# A minibinder against the strand face of a DUF4349 domain

A lysine sits midway along a strand of the target, a DUF4349 domain-containing protein from Bacteroidota, with acidic and aromatic binder side chains gathered around it. All structures and binding outcomes here are computed rather than measured.

Target: MPGTEHHKMVYDVTLRIAIDEIDSAAVRIKRTVYSKKGMIVEASLNKTVCRVPAKRLEQTLQQLSALGKVRYKNIVAKDVTDTYYDFKIRLENAQKANNRYLELLKRANNVTDILRIEKEVERLTEKIETLKARLDNLDRMIDYSTITIEYSRREKPGLIGYIGVGLYHSVKWLFVRN

Starting binder, 71 residues: EEPNLPKNPGDPEGDMKQMFDYLKREAAANPAGKAVTVTRSGTTLTITRYDDDDGEKLFDRFARPALRFFA

Predicted starting complex, target first:
């Protein structure tokens, strides 16, 4: 009977933005992430990977999307509630078993039994540490959502481009007329 | 605008299917819903928007209920 009162959710977001002022894009992205108490995991010329508190994911996405024209937006929502409580139950059971072996060790009075019990304690200790590490990892993924932002220079037909299209059609008309 | 869907965190796959079914209905009811793709695999829900002038507002219409339902 897990006392599950809330979903344990992991969010992973990919955002691709065309930005007019590409030279300042990384600084603006970083400022936005920090203002939401996030952190930068990876940064390159055209890509930033960050983690933000899950509670602030919606706000963060809104502000990041406003930096330019969104070309692609993808959100993956994974419910890890069952996985989380499976690890938690396994950990509690391993801890209980370990405690029972430790009590047996207090009463053991021959070398063979002591060695057998210590071997089981060692095995359970390794299992406990593995389960703790898995739960710690899940807790981090639940508490902080990952956002991958890819950004590029916004391509707009300028006046020169508009004139170029007009000239092309004029020249084409001359050659095709024939 | 947010759906009033029953929530049972003890049944994550059921809640995920419920949200997926809701979003598919919303996409079918909206002519612009083609700009947003919603897929589900077990307890994983994916909402994707491709380059479309109206897709930004429509994506938020789908993403917001999902984010808040599971909060």
């Amino acid at each position: 009977m897990p006392g599950t009162e809330h979903h344990k959710m992991v969010y992973d977001v990919t955002l691709r933005i065309a930005i007019d002022e590409i030279d300042s894009a990384a600084v603006r992205i970083k400022r936005t992430v920090y203002s939401k108490k996030g952190m930068i995991v990876e940064a390159s010329l055209n890509k930033t990977v960050c983690r933000v508190p899950a509670k602030r994911l919606e706000q963060t996405l809104q502000q990041l999307s406003a930096l330019g024209k969104v070309r692609y937006k993808n959100i993956v929502a994974k419910d890890v509630t069952d996985t989380y409580y499976d690890f938690k139950i396994r950990l509690e059971n391993a801890q209980k078993a370990n405690n029972r072996y430790l009590e047996l060790l207090k009463r053991a009075n021959n070398v063979t039994d002591i060695l057998r019990i210590e071997k089981e304690v060692e095995r359970l200790t390794e299992k406990i540490e593995t389960l703790k590490a898995r739960l710690d990892n899940l807790d981090r993924m639940i508490d902080y959502s990952t956002i991958t932002i890819e950004y590029s220079r916004r391509e707009k037909p300028g006046l020169i481009g508009y004139i170029g299209v007009g000239l092309y059609h004029s020249v084409k008309w001359l050659f095709v007329r024939n | 605008e947010e759906p009033n869907l029953p929530k049972n965190p003890g049944d994550p796959e059921g809640d995920m299917k419920q949200m997926f079914d809701y979003l598919k209905r919303e996409a079918a009811a909206n002519p612009a819903g083609k700009a947003v793709t919603v897929t589900r695999s077990g307890t994983t829900l994916t909402i994707t928007r491709y380059d479309d002038d109206d897709g930004e507002k429509l994506f938020d219409r789908f993403a917001r209920p999902a984010l808040r339902f599971f909060a």

That lysine is K73. The binder's second strand pairs with the target along R71 to D79, its second helix reaches target E58, and its N-terminal loop lies against target H7. Each candidate is compared with the parent, the best design so far.

## The N-terminal loop and the paired strands

The P9A/E56L/F59M/L67R variant is predicted to bind far less avidly than the parent. Binder A9 gives up the proline's contact with target T4 through H7, and L56 trades a salt bridge to K73 for nonpolar contact. Binder R67 leaves target Y11 and pairs with E58, which R68 releases. M59 keeps the phenylalanine's partners.

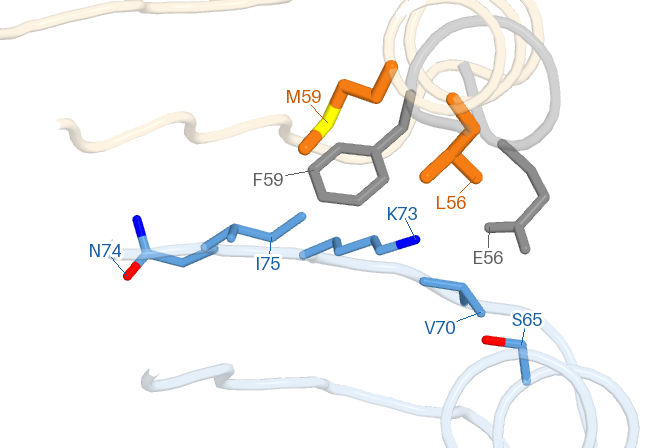
F59M and E56L near target V70, K73 and I75, with old side chains gray, new ones orange and target residues blue. Each close-up shows one of several predicted models, with close polar atoms joined by dashes; the text counts only contacts that most of the models share.

In K7Y/P9Y/T46V/D51Y, predicted recognition of the target is much poorer. Binder Y7 adds hydrogen bonds and V46 settles against target V76, but Y9 loses H6 and H7. Binder Y51 forfeits both the salt bridge and the backbone bond to target R71, plausibly loosening that end of the strand pair.

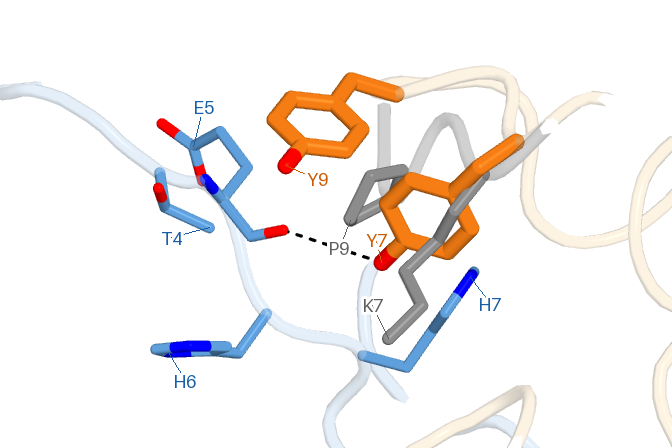
P9Y and K7Y beside target T4, E5, H6 and H7.

The affinity of P9R/T46V/I47N/Y50F is estimated to be far below the parent's. The model cannot place this binder reliably, so no new contacts can be read. In the parent, P9 rests on the target's N-terminal loop, I47 pairs with I75, and Y50 lies against Y72.

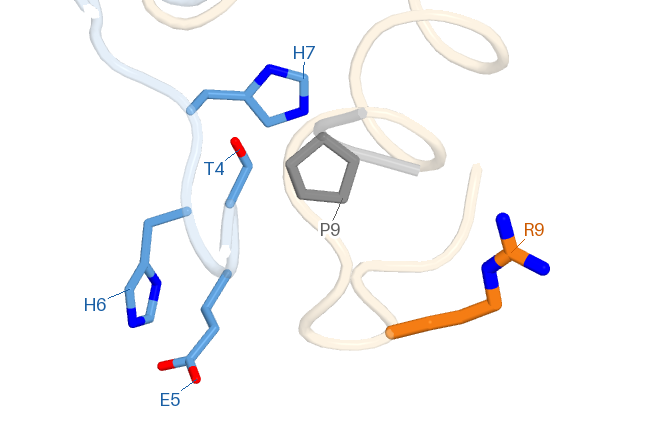
P9R, laid onto the parent's pose, near target T4 through H7.

R49V is expected to leave the binder holding the target more tightly. Valine keeps the backbone bond to target K73 but loses the arginine's contacts with V70, and binder D60 releases K73. The gain may come from valine's preference for strands, or from removing a positive charge near target K69, R71 and K73. This becomes the parent.

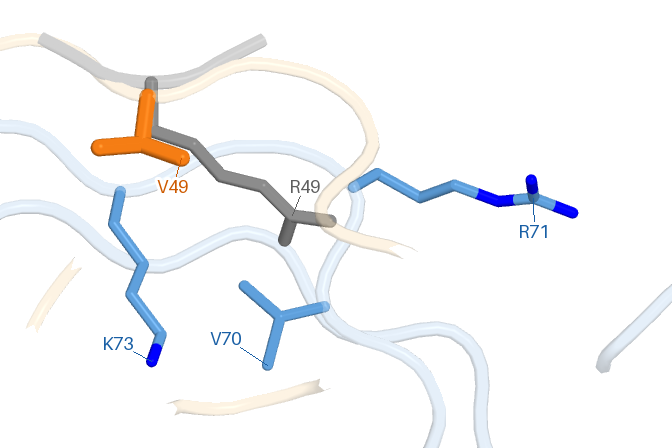
R49V beside target V70, R71 and K73.

Relative to the new parent, I47W/T48H/D53A/L67F is predicted to bind far worse. The binder adopts a different pose, with positions 47, 48 and 53 no longer holding target I75, Y72, N74 and K69. Binder F67 meets target M141 instead of Y11, E58 and I75. Disturbing the strand pair may be what displaces it.

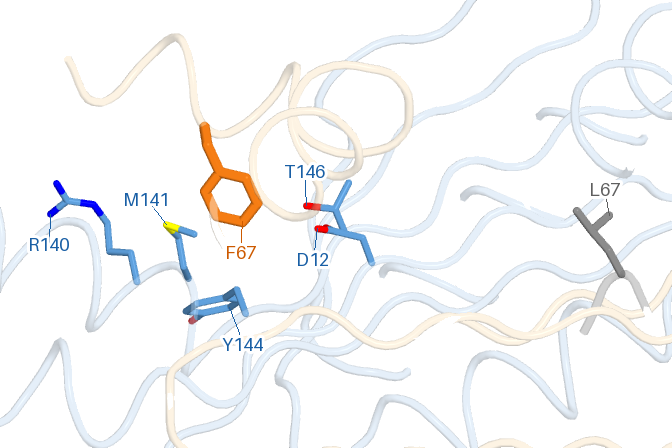
L67F, with the old binder laid onto the new pose, near target R140, M141 and Y144.

## Around the first helix

Computed for G10S: essentially unaltered binding. Binder position 10 only grazes target T4, and serine adds just a glancing approach to M1. The parent stays.

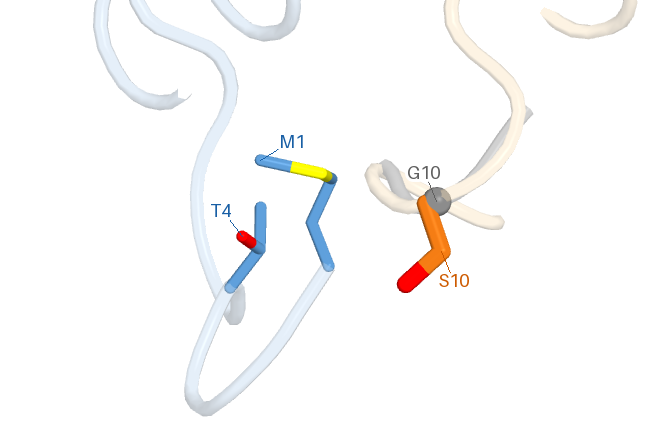
G10S near target M1 and T4.

The M19F variant is expected to bind about as well as the parent. Neither side chain at this position in binder helix 1 engages the target. Elsewhere, binder E56 gains bonds to target S65 and K73 and P12 meets T81, while I47 loses side-chain contact with I75. The swap is not kept.

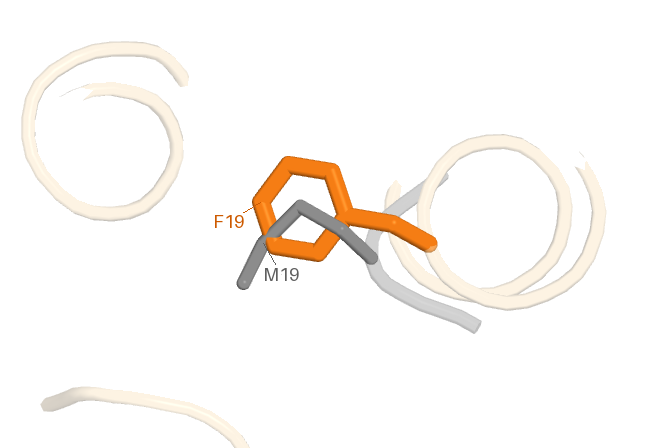
M19F, with no target residue close enough to draw.

With E1D, modelled recognition is intact. The binder's first residue stays acidic and clear of the target, and P9 slipping off target T4 carries no evident cost. The parent is unchanged.

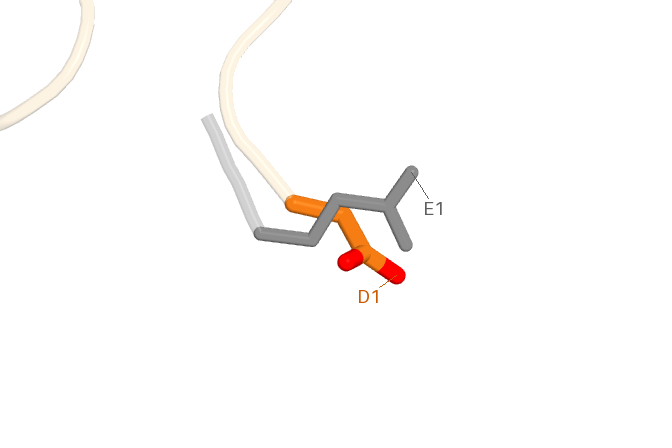
E1D, with no target residue within drawing range.

## The second helix and the basic patch

The affinity of G10S/N30D/V38I/A63M is estimated to be higher than the parent's. Binder A63 hardly reaches target I75, whereas the longer methionine lies across K73, N74 and I75, as binder I47 and F59 withdraw from I75. S10 stays marginal, and D30 and I38 make no lasting contact. Filling space at 63 is a plausible cause, though it is not isolated. All four swaps carry forward.

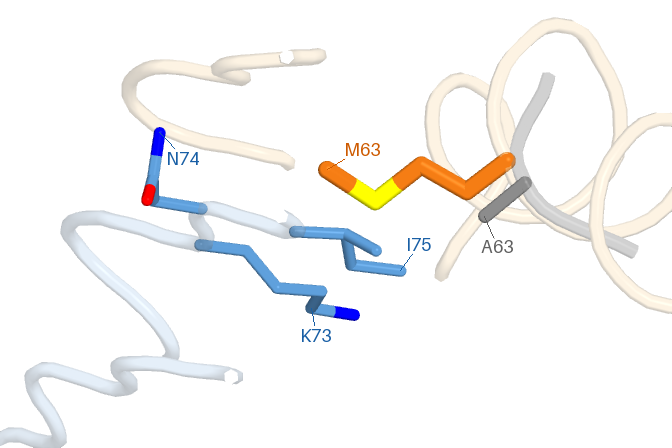
A63M against target K73, N74 and I75.

M63I leaves predicted binding about as tight. Isoleucine loses target N74 but still covers K73 and I75, and binder I47 regains I75. Either sizeable nonpolar side chain seems to serve, and the parent keeps methionine.

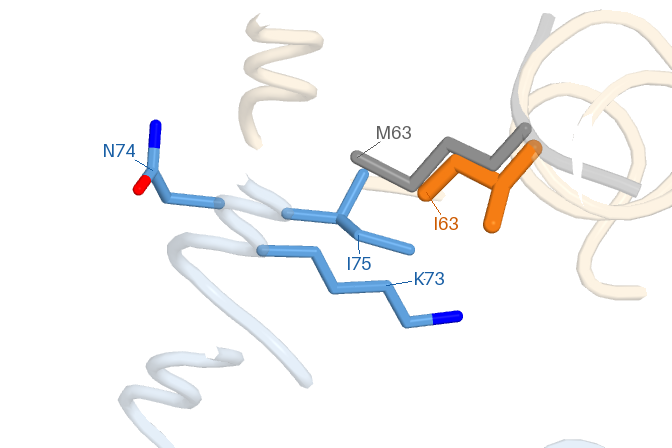
M63I beside target K73, N74 and I75.

Against the parent, D51H/D53E/F59Y/R64E is expected to bind far worse. Binder H51 and E53 make backbone bonds but lose the salt bridges to target R71 and K69, and Y59 loses L61. Binder E64 puts a negative charge beside target E58, where arginine offered a positive one. Lost charge pairing is a likely explanation.

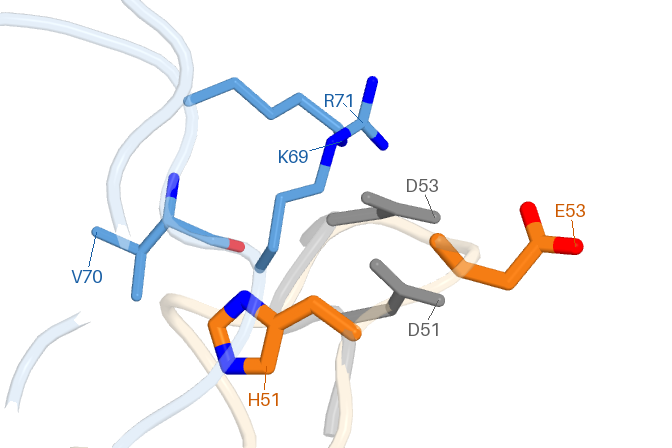
D51H and D53E near target K69, V70 and R71.

Computed for I47A/V49E/F59Y/R68F: much weaker binding. The backbone bonds at binder 47 and 49 survive, although alanine and glutamate generally suit strands less well than the branched residues they replace. Binder Y59 and M63 lose contact with target K73, and F68 cannot maintain the salt bridge to E58.

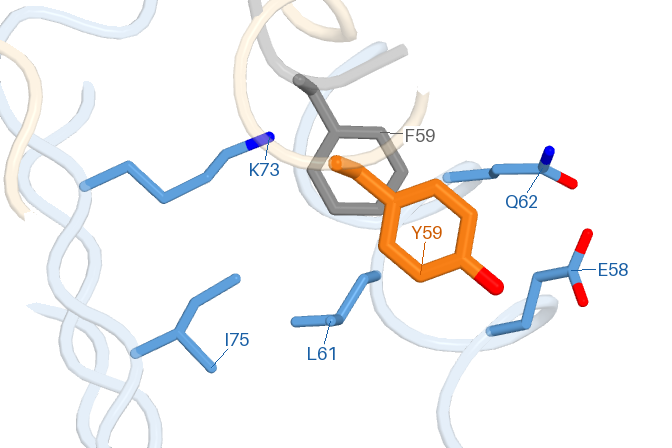
F59Y among target E58, L61, Q62, K73 and I75.

The E56K variant is predicted to bind about as avidly as the parent. Binder E56 hydrogen-bonds to target S65 and pairs with K73, while the lysine merely brushes Q62. That salt bridge appears dispensable, perhaps because exposed ion pairs compete with water. The parent stands.

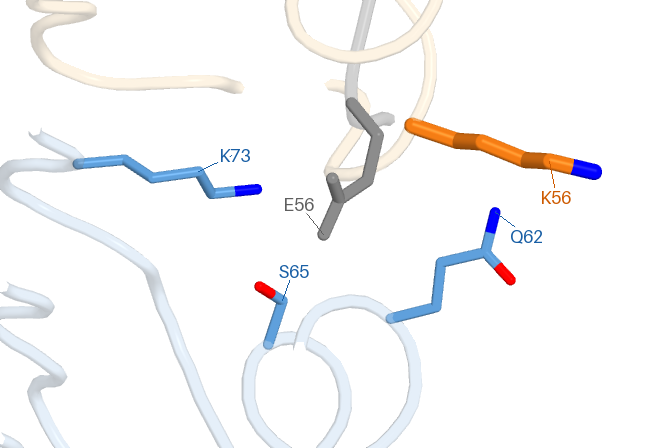
E56K near target Q62, S65 and K73.

In E56D, predicted recognition is preserved. The shorter acid keeps the bridge to target K73 but drops S65, and binder D52 gains a backbone bond to K69. Position 56 again looks tolerant, and glutamate stays.

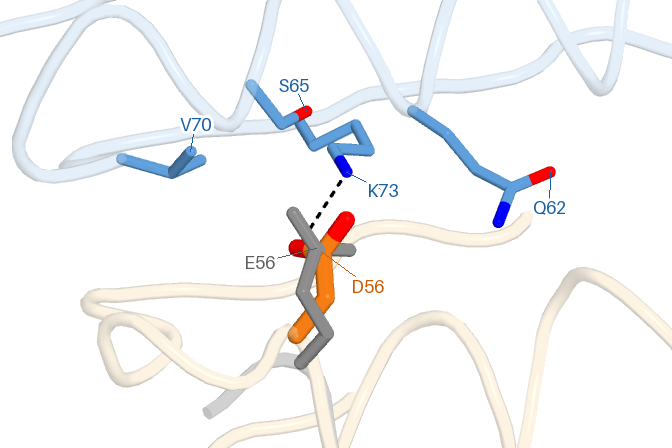
E56D near target Q62, S65, V70 and K73.

## The margins of the interface

The affinity of K7A/Y50H/D51E/R68E is estimated to be lower than the parent's. Binder H50 largely loses the tyrosine's contact with target Y72. E51 keeps its backbone bond to R71 but not the salt bridge, suggesting that reach matters as well as charge. Binder E68 brings like charge near target E58, while position 7 remains marginal.

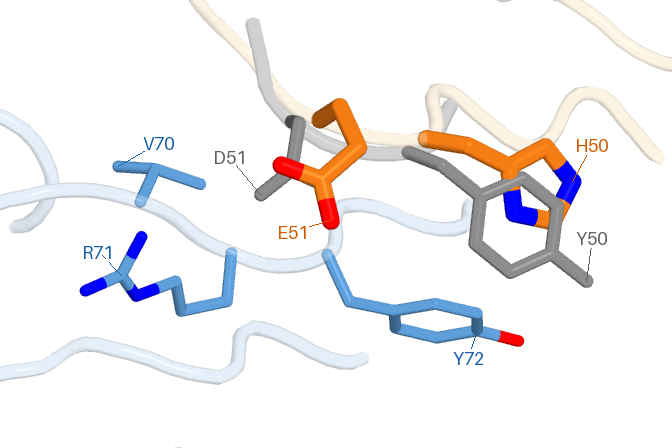
D51E and Y50H beside target V70, R71 and Y72.

K7P/S10R/D51V/F70E is expected to leave the binder holding far less tightly. Binder V51 loses its backbone bond and salt bridge to target R71, and E70 abandons the phenylalanine's fit against H7 and M9. P7 and R10 find no partner. Both ends of the interface thus lose contacts together.

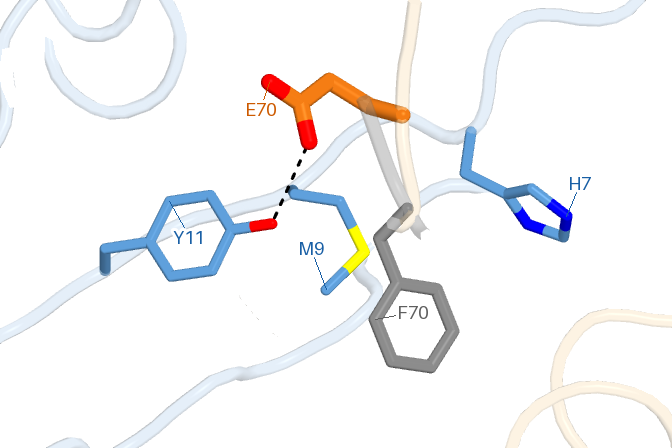
F70E near target H7, M9 and Y11.

Relative to the parent, F59S/R64Q/A66M/F70L is predicted to bind worse. Binder S59 hydrogen-bonds to target K73 but leaves L61, and Q64 reduces the salt bridge with E58 to a neutral hydrogen bond. L70 retains H7 and M9, and M66 adds contact with I75 and A77, apparently too little to compensate.

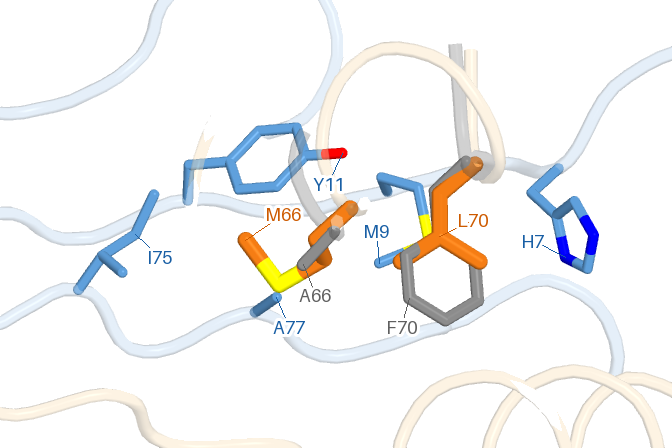
F70L and A66M near target H7, M9, Y11, I75 and A77.

Computed for E1D/E2P/D54E/P65E: tighter binding. None of these binder positions engages the target before or after, so the contacts offer no direct explanation. Removing a proline from helix 2 might steady it. Elsewhere, binder I47, V49 and D51 gain contacts with target I75, K73 and K69 respectively, while M63 leaves K73 and R68 releases E58. These swaps are kept.

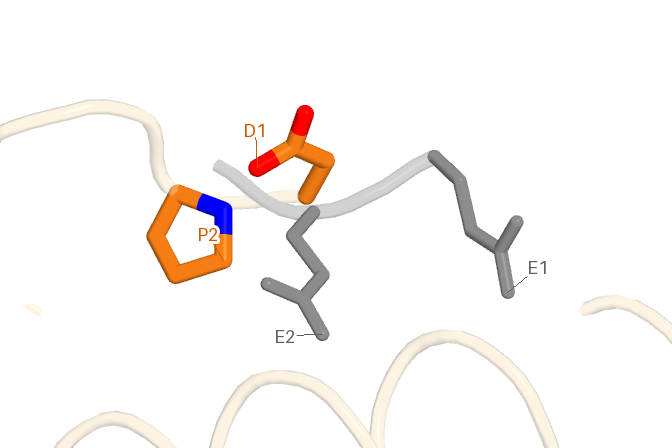
E1D and E2P, with no target residue near enough to draw.

## What the target asks of a binder

The best design combines R49V, G10S/N30D/V38I/A63M and E1D/E2P/D54E/P65E. It is predicted to bind far better than the start, with a confidently modelled interface.

Final binder: DPPNLPKNPSDPEGDMKQMFDYLKREAAADPAGKAVTITRSGTTLTITVYDDDEGEKLFDRFMREALRFFA

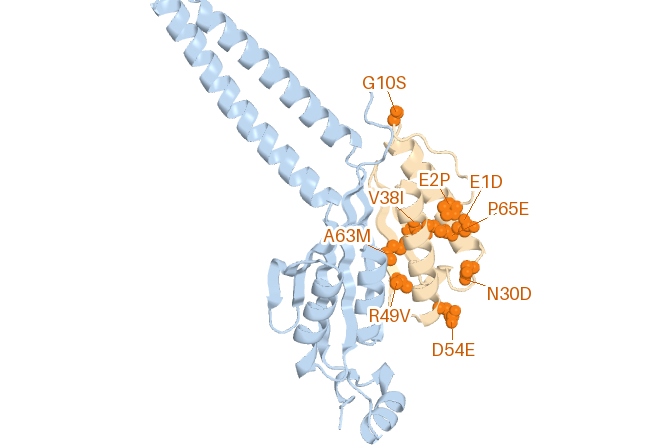
The final complex, with the target pale blue, the binder pale orange and side chains that differ from the start as orange spheres.

The predictions favor a binder strand whose backbone at 43, 45, 47, 49 and 51 pairs with target D79, A77, I75, K73 and R71. Branched nonpolar residues suit 47 and 49, with valine preferred over arginine at 49. Binder T48 and Y50 cover target Y72, and aspartates at 51 and 53 answer R71 and K69.

On helix 2, the favored pattern is phenylalanine at 59 and methionine or isoleucine at 63 near target I75, arginine at 64 for E58, and nonpolar residues at 67 and 70 for Y11, M9 and H7. Binder P9 and D15 also hold H7. Position 56 accepts either charge.

The predictions disfavor acids facing target E58, replacing binder P9 or D51, and polar, very small or oversized residues at 47. These warnings all come from combined swaps, so the cost of any one remains uncertain.